# Mutating a nanobody against a DUF2344 protein

The target is a DUF2344 domain-containing protein from Planctomycetia: MFGDKLRFRFAKTGTLRLLSHHDLMRCLERMLRRAALPFKSTAGFHPGPRVVFALSLPLGVEGLDEVVEIEFLKELDAAETLAALRAQAPLGLDFTRVSVVPMRATGTPRRIAYRLPVPDDRADALRERCDEVMAQDKVWVERLRPNPKRLNIRPYLRTVTVAEGHLVLDLWVTGTGTARADELLKLLNATDLVEAGAVVARTTVELRDEVDRTTTDPADVPPDGPADALPLDPATVATLTQSHKEDDSPAPALGPVVE

The starting nanobody, numbered sequentially rather than by an antibody scheme: QVQLVETGGGLVQPGGSLRLSCTASGFHFGFAYMNWVRQAPGKGLEWLSSISDEEGYTLYADSVKGRFTISRDNAKNTLYLQMNSLQPDDTAVYFCAKSEGSWGGGDLDYWGQGTQVTVSS

The two are predicted to dock like this:
């Protein structure tokens, strides 16, 4: 290998939380070009920088420590590359740290955390609700996207509580699933806080290859295997679909229609 | 090593339905952006649909929106395409393809061998 793979941590905040994942990718591409960084290009229909995000950020959620990996054509000074990239970033996008990783490395998440500000007069009731949910053996949600199912999300719930004026959702992430912030807010009777203007932030994306094994409790690990799932009956799907959009992403920027 | 294997193709009458499957191995499937692409006889490749990682956002080409539904079962490492209201111009080889990390990147790095769908009387 003659190039480096750099792993960046970044924040996406303020009005940029409304920037779709696709638009974030385009923004990053423009930044790389303006910085004249020697990025490796993808092959295929629509060449561009080879950029991999560890986990997509839901639209409207702030990210405080997100992960993106970028491949380059040559070895680079990591600190200089970070500075060059930061100089091109728009307000609300802040690249905070960088490391060199092996070319074969993949930033695979194992744990994520969200927070949501909670008014003082809601904190005790919300904490009690969190305790009720965490005490259950199974916690069922109805998930429409990408395909309708009932899913037991209890194995993904590491910690759900109210602390220091915030709802905290500390969640395991696996290759077969995780819990979603919007599902938890609905389950916790907290969607009204977001409707009133409170902003969910993802504060943590913990990667499997960055965990310090000397300080990690062996029992503090993601669940093994897929969560229990059940089909949703067609009548339930019809009812839930009436209240949701089929496509909730911006217009596609995926590969060309080839003649 | 990444492997994608499509199944479920076949012959179907106009107006009929068919469900394609794509079994994946050699990568963390649930974190990958997945796609369906087709190639009609004597034509170029046509992107049909994409599905994002865990959040499960979907996108469709105008030609198939409302008739085709992409889905995935991460517990089974399997991608699906439910095709309804099939017409003769849907006749093609259908491919499953993996994107590298970003659904807006437009690059499909790994492909299956394809499965034939034929729509005729």
């Amino acid at each position: 290998m003659f190039g480096d793979k750099l792993r960046f941590r970044f924040a996406k905040t303020g009005t940029l939380r409304l920037l779709s994942h696709h638009d974030l990718m385009r923004c990053l591409e423009r930044m790389l070009r303006r910085a004249a960084l020697p990025f490796k290009s993808t092959a295929g229909f629509h060449p561009g920088p080879r950029v991999v995000f560890a986990l997509s950020l839901p639209l409207g959620v702030e990210g405080l420590d997100e992960v993106v990996e970028i491949e380059f054509l040559k070895e680079l000074d990591a600190a200089e590359t970070l500075a060059a990239l930061r100089a091109q970033a728009p307000l609300g996008l802040d690249f905070t740290r960088v490391s060199v990783v092996p070319m074969r490395a993949t930033g695979t998440p194992r744990r994520i955390a969200y927070r949501l500000p909670v008014p003082d007069d809601r904190a005790d009731a919300l904490r009690e609700r969190c305790d009720e949910v965490m005490a259950q053996d199974k916690v069922w949600v109805e998930r429409l996207r990408p395909n309708p199912k009932r899913l037991n999300i209890r194995p993904y719930l590491r910690t759900v509580t109210v602390a220091e004026g915030h709802l905290v959702l500390d969640l395991w992430v696996t290759g077969t699933g995780t819990a979603r912030a919007d599902e938890l807010l609905k389950l916790l009777n907290a969607t009204d806080l977001v409707e009133a203007g409170a902003v969910v932030a993802r504060t943590t994306v913990e990667l499997r290859d960055e965990v310090d094994r000397t300080t990690t409790d062996p029992a503090d690990v993601p669940p093994d295997g897929p969560a229990d799932a059940l089909p949703l009956d067609p009548a339930t799907v019809a009812t839930l679909t009436q209240s949701h959009k089929e496509d909730d992403s911006p217009a596609p920027a995926l590969g060309p229609v080839v003649e | 090593q990444v492997q994608l294997v499509e199944t479920g193709g076949g012959l179907v009458q106009p107006g009929g339905s068919l469900r394609l499957s794509c079994t994946a191995s050699g990568f963390h499937f649930g974190f990958a952006y997945m796609n369906w692409v087709r190639q009609a006889p004597g034509k170029g490749l046509e992107w049909l649909s994409s599905i994002s990682d865990e959040e499960g956002y979907t996108l469709y080409a105008d030609s198939v929106k409302g008739r085709f539904t992409i889905s995935r079962d991460n517990a089974k490492n399997t991608l699906y395409l439910q095709m309804n209201s099939l017409q003769p111009d849907d006749t093609a080889v259908y491919f499953c393809a993996k994107s590298e990390g970003s659904w807006g990147g437009g690059d499909l790095d790994y492909w299956g061998q394809g499965t034939q769908v034929t729509v005729s009387s």

Every structure and binding effect described here is predicted by computer, not measured.

## Ser50→Thr

Problem: Binder Ser50, in CDR2, grazes target Leu254. Does an extra methyl group matter?

Solution: The variant ranks about level, so the start remains the working design. Thr50 makes no lasting target contact, though binder Gly105 gains a backbone hydrogen bond with target His46.

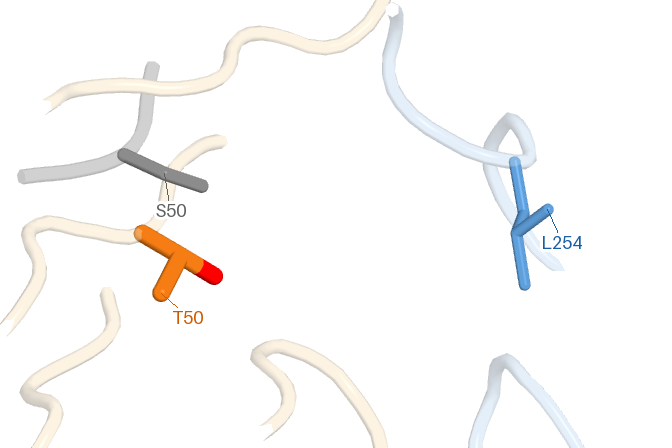
Ser50→Thr near target Leu254, with the old side chain gray, the new one orange and target residues blue. The close-ups each come from a single predicted structure, whose polar contacts are dashed; the text follows the consensus of the predictions, so the two can differ.

## Thr58→His

Problem: Binder Thr58, in CDR2, brushes target Asp247. What happens with an imidazole ring here?

Solution: The variant ranks far lower and is dropped. It yields no reliable model of the complex, so contacts cannot explain the result.

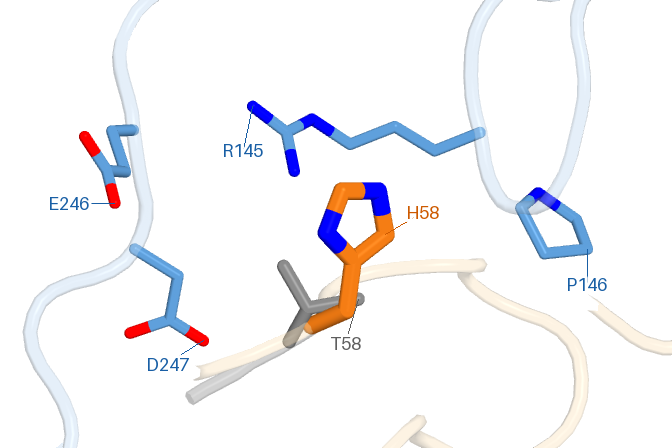
Thr58→His with target Arg145, Pro146, Glu246 and Asp247.

## His28→Ile

Problem: Binder His28, in CDR1, lightly touches target Thr108 and Arg208. How does a branched hydrocarbon compare?

Solution: The modelled interaction gets stronger, and Ile28 enters the working design. It skims the same residues plus target Gly175. Elsewhere, binder Trp103 gains target His22, while binder Trp111 leaves target Phe45. A nonpolar residue may suit this edge, but such faint contacts leave the reason uncertain.

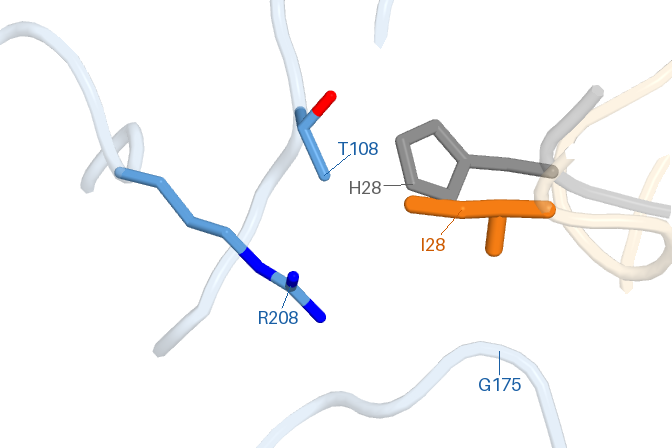
His28→Ile with target Thr108, Gly175 and Arg208.

## Glu54→Ile + Trp103→Ser

Problem: Binder Glu54, in CDR2, forms salt bridges with target Arg143 and Arg180 and touches Gly177. Binder Trp103, in CDR3, rests against target His21, His22 and Met25. What follows from replacing both?

Solution: The pair ranks higher and is carried forward. In a shifted pose, Ile54 lies against target loop residues Leu55, Gly175, Gly177 and Thr178, retaining a backbone hydrogen bond to Arg180. Ser103 only grazes target Met25 and Val51, and binder Tyr33 gains a hydrogen bond to target Ser56. Nonpolar packing may repay the lost salt bridges, but neither mutation can be credited alone.

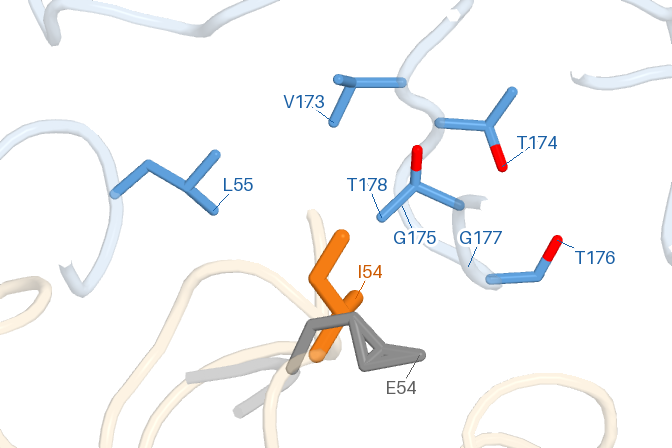
Glu54→Ile with target Leu55 and Val173 through Thr178.

## Ile51→Leu

Problem: Binder Ile51, in CDR2, leans on target Pro146. Is its isomer interchangeable with it?

Solution: Leucine weakens the modelled interaction, so Ile51 stays. Leu51 still meets Pro146, but the pose moves, parting binder Tyr33 and Glu55 from target Ser56, and binder Ile54 from target Gly175. Isoleucine's branching probably helps position CDR2.

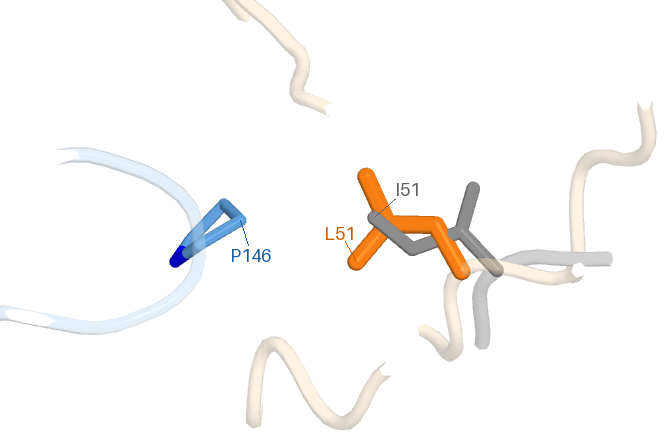
Ile51→Leu beside target Pro146.

## Leu108→Ala

Problem: Binder Leu108, in CDR3, just reaches target Leu254. What does shortening it do?

Solution: The ranking hardly moves, and Leu108 is retained. Ala108 has no persistent target contact, suggesting that the original touch contributes little.

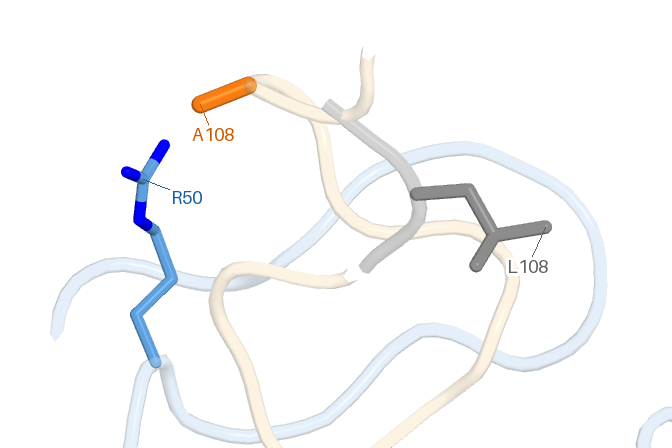
Leu108→Ala near target Arg50, with the old binder overlaid on the new pose.

## Gly56→Phe

Problem: Binder Gly56, in CDR2, skims target Arg145, Pro146 and Arg180. How does an aromatic side chain fare here?

Solution: The modelled interaction gets much weaker, and glycine stays. Phe56 reaches target Pro58, but binder Ile54 and Glu55 lose their backbone hydrogen bonds to target Arg180 and Arg145, respectively. The loop likely depends on glycine's small size or backbone freedom.

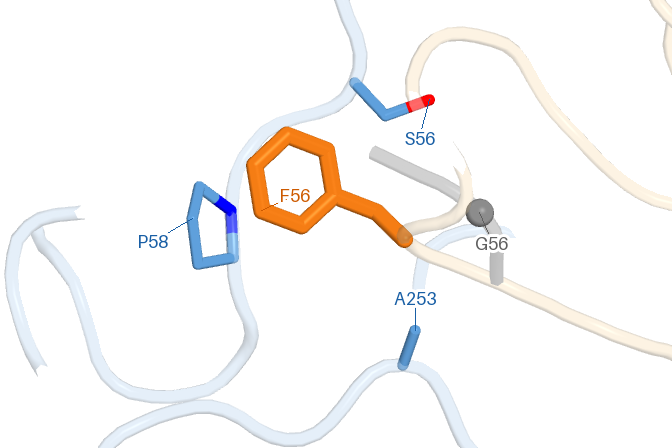
Gly56→Phe with target Ser56, Pro58 and Ala253, the old binder overlaid on the new pose.

## Ile54→Thr

Problem: Binder Ile54 contacts target Leu55, Gly175, Gly177 and Thr178. What changes with threonine, similarly branched but smaller and polar?

Solution: This variant ranks lower, leaving Ile54 in place. Thr54 keeps Leu55, Thr178 and the backbone bond to target Arg180, but loses the glycines. The pose shifts, breaking binder Tyr33's bond to target Ser56 and binder Glu55's salt bridge with target Arg180. Isoleucine's larger nonpolar surface seems to cover these loops better.

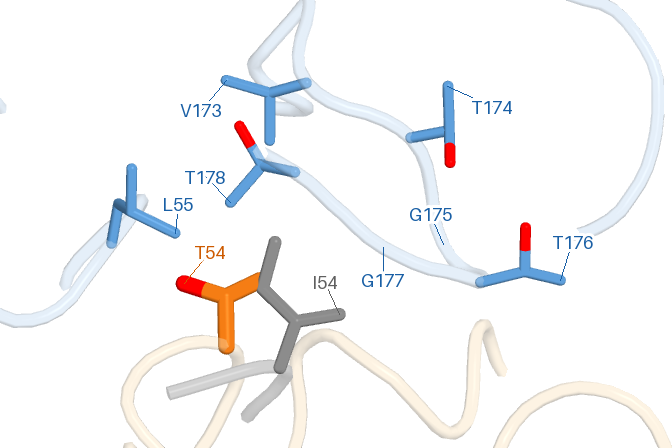
Ile54→Thr with target Leu55 and Val173 through Thr178.

## Gly106→Phe

Problem: Binder Gly106, in CDR3, brushes target Thr42 and Leu254. What does a ring do at this glycine?

Solution: The modelled interaction is essentially unchanged, and the working design keeps Gly106. Phe106 settles against target Phe45, a gain perhaps offset by restricting the loop.

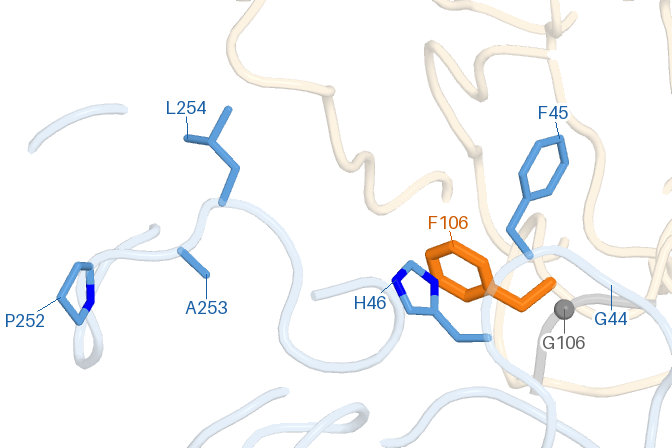
Gly106→Phe with target Gly44 through His46 and Pro252 through Leu254.

## Ser102→Asp

Problem: Binder Ser102, in CDR3, hydrogen-bonds through its backbone to target His21, and both touches target Phe53 and bonds to its backbone. Does a negative charge make a difference?

Solution: The two rank about equally, so Ser102 remains. Asp102 keeps the Phe53 contacts, touches target Val52 and trades His21 for a backbone bond with target Val51. These exchanges may roughly cancel.

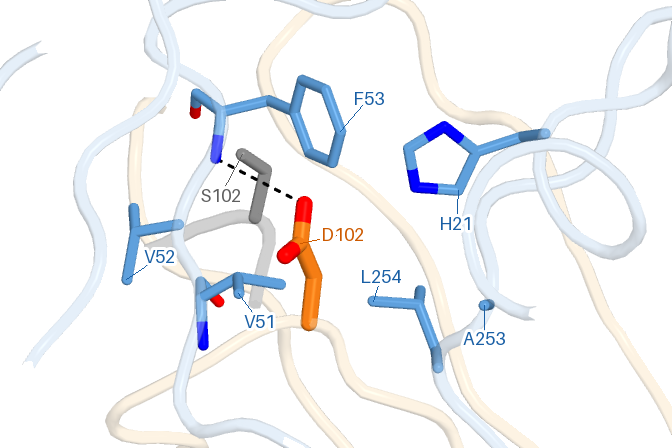
Ser102→Asp with target His21 and Val51 through Phe53, the old binder overlaid on the new pose.

## Ser50→Thr, revisited

Problem: In the current working design, binder Ser50 has no lasting target contact. What does threonine do in this setting?

Solution: It ranks higher and is adopted. Thr50 also lacks a steady target partner, while binder Ser102 gains target Val52 and binder Asp109 loses its salt bridge with target Arg50. The contacts offer no clear explanation; the effect may be indirect, through packing within the nanobody.

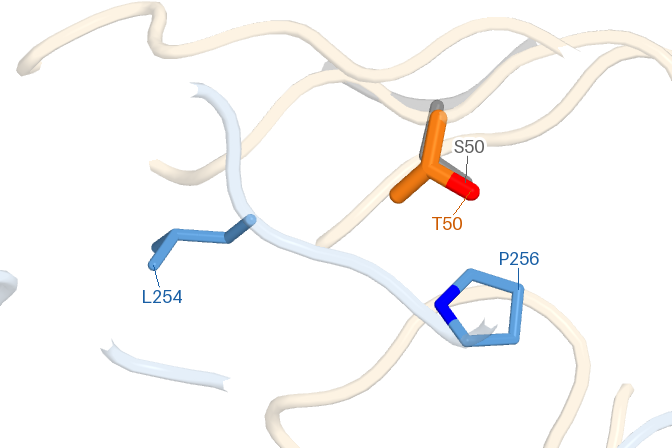
Ser50→Thr with target Leu254 and Pro256.

## Ile51→Glu

Problem: Binder Ile51 now only grazes target Pro146. How does a charged residue do here?

Solution: The variant ranks far lower and is set aside. Glu51 rests on Pro146, but the pose changes: binder Val37 and Trp47 leave target Phe45, and binder Asp53 loses its bond to target Ser56's backbone. As with leucine, touching Pro146 is not enough; isoleucine probably supports the loop's shape.

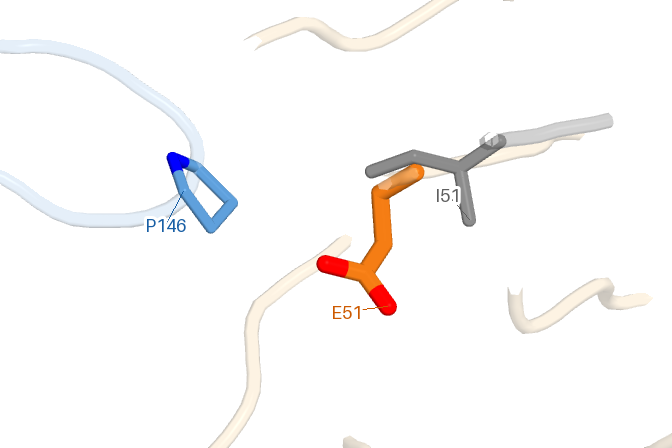
Ile51→Glu beside target Pro146.

## Tyr57→Met

Problem: Binder Tyr57, in CDR2, lies against target Ser56, Arg145, Ala251 and Leu254, and hydrogen-bonds to Arg145. What does flexible methionine make of this site?

Solution: The modelled interaction gets weaker, so tyrosine is kept. Met57 holds no steady contact, and binder Glu55 loses its salt bridge with target Arg145. The ring and hydroxyl may help hold that arginine in position.

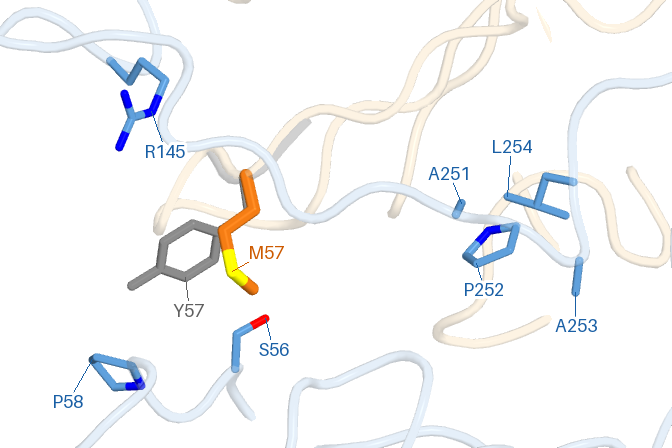
Tyr57→Met with target Ser56, Pro58, Arg145 and Ala251 through Leu254.

## Tyr33→Asn

Problem: Binder Tyr33, in CDR1, hydrogen-bonds to target Ser56. How does a shorter polar side chain compare?

Solution: Asparagine ranks lower, and Tyr33 stays. Asn33 finds no lasting partner, the pose shifts, and binder Arg72 lets go of target Pro146. Asparagine is probably too short to span the gap.

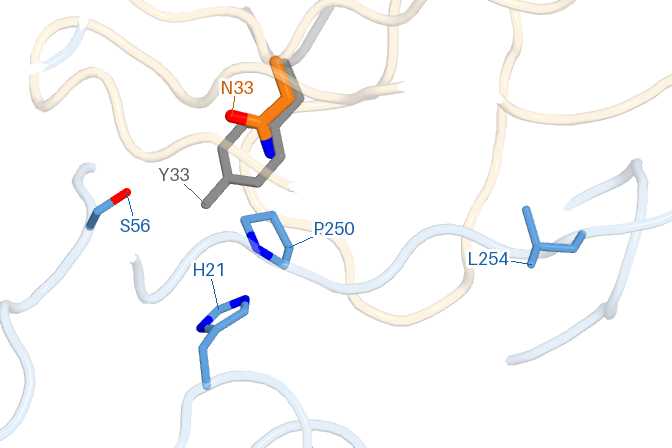
Tyr33→Asn with target His21, Ser56, Pro250 and Leu254.

## What the predictions favor

The best design carries His28→Ile + Ser50→Thr + Glu54→Ile + Trp103→Ser and ranks far above the start, with a confidently predicted interface: QVQLVETGGGLVQPGGSLRLSCTASGFIFGFAYMNWVRQAPGKGLEWLSTISDIEGYTLYADSVKGRFTISRDNAKNTLYLQMNSLQPDDTAVYFCAKSEGSSGGGDLDYWGQGTQVTVSS

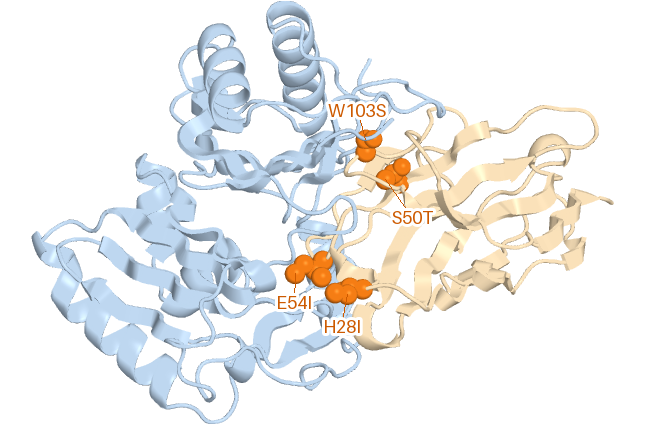
The final complex, target pale blue and binder pale orange, with side chains that differ from the start as orange spheres.

The predictions favor a CDR2 fitted closely to the target's loops. Binder position 54 does better with nonpolar isoleucine than threonine against target Leu55 and the Gly175–Thr178 loop. Acidic binder Glu55 pairs with target Arg145 and Arg180, and binder Asp53 bonds to target Ser56. Binder positions 33 and 57 favor tyrosines, which reach target Ser56 and Arg145, respectively.

Around this core, binder Phe31 covers target Thr108, Pro109 and Val173–Gly175, and hydrophobic binder Val37, Leu45, Trp47 and Leu108 gather on target Phe45. Acidic binder Glu100 and Asp107 pair with target Arg50, while serine or aspartate at binder position 102 bonds to the target's Val51–Phe53 strand.

In the binder, the predictions disfavor phenylalanine at 56, histidine at 58, and leucine or glutamate at 51, even though the original residues touch the target only modestly. They also favor judging each mutation in context: Thr50 is neutral in the starting design and helpful in a later one.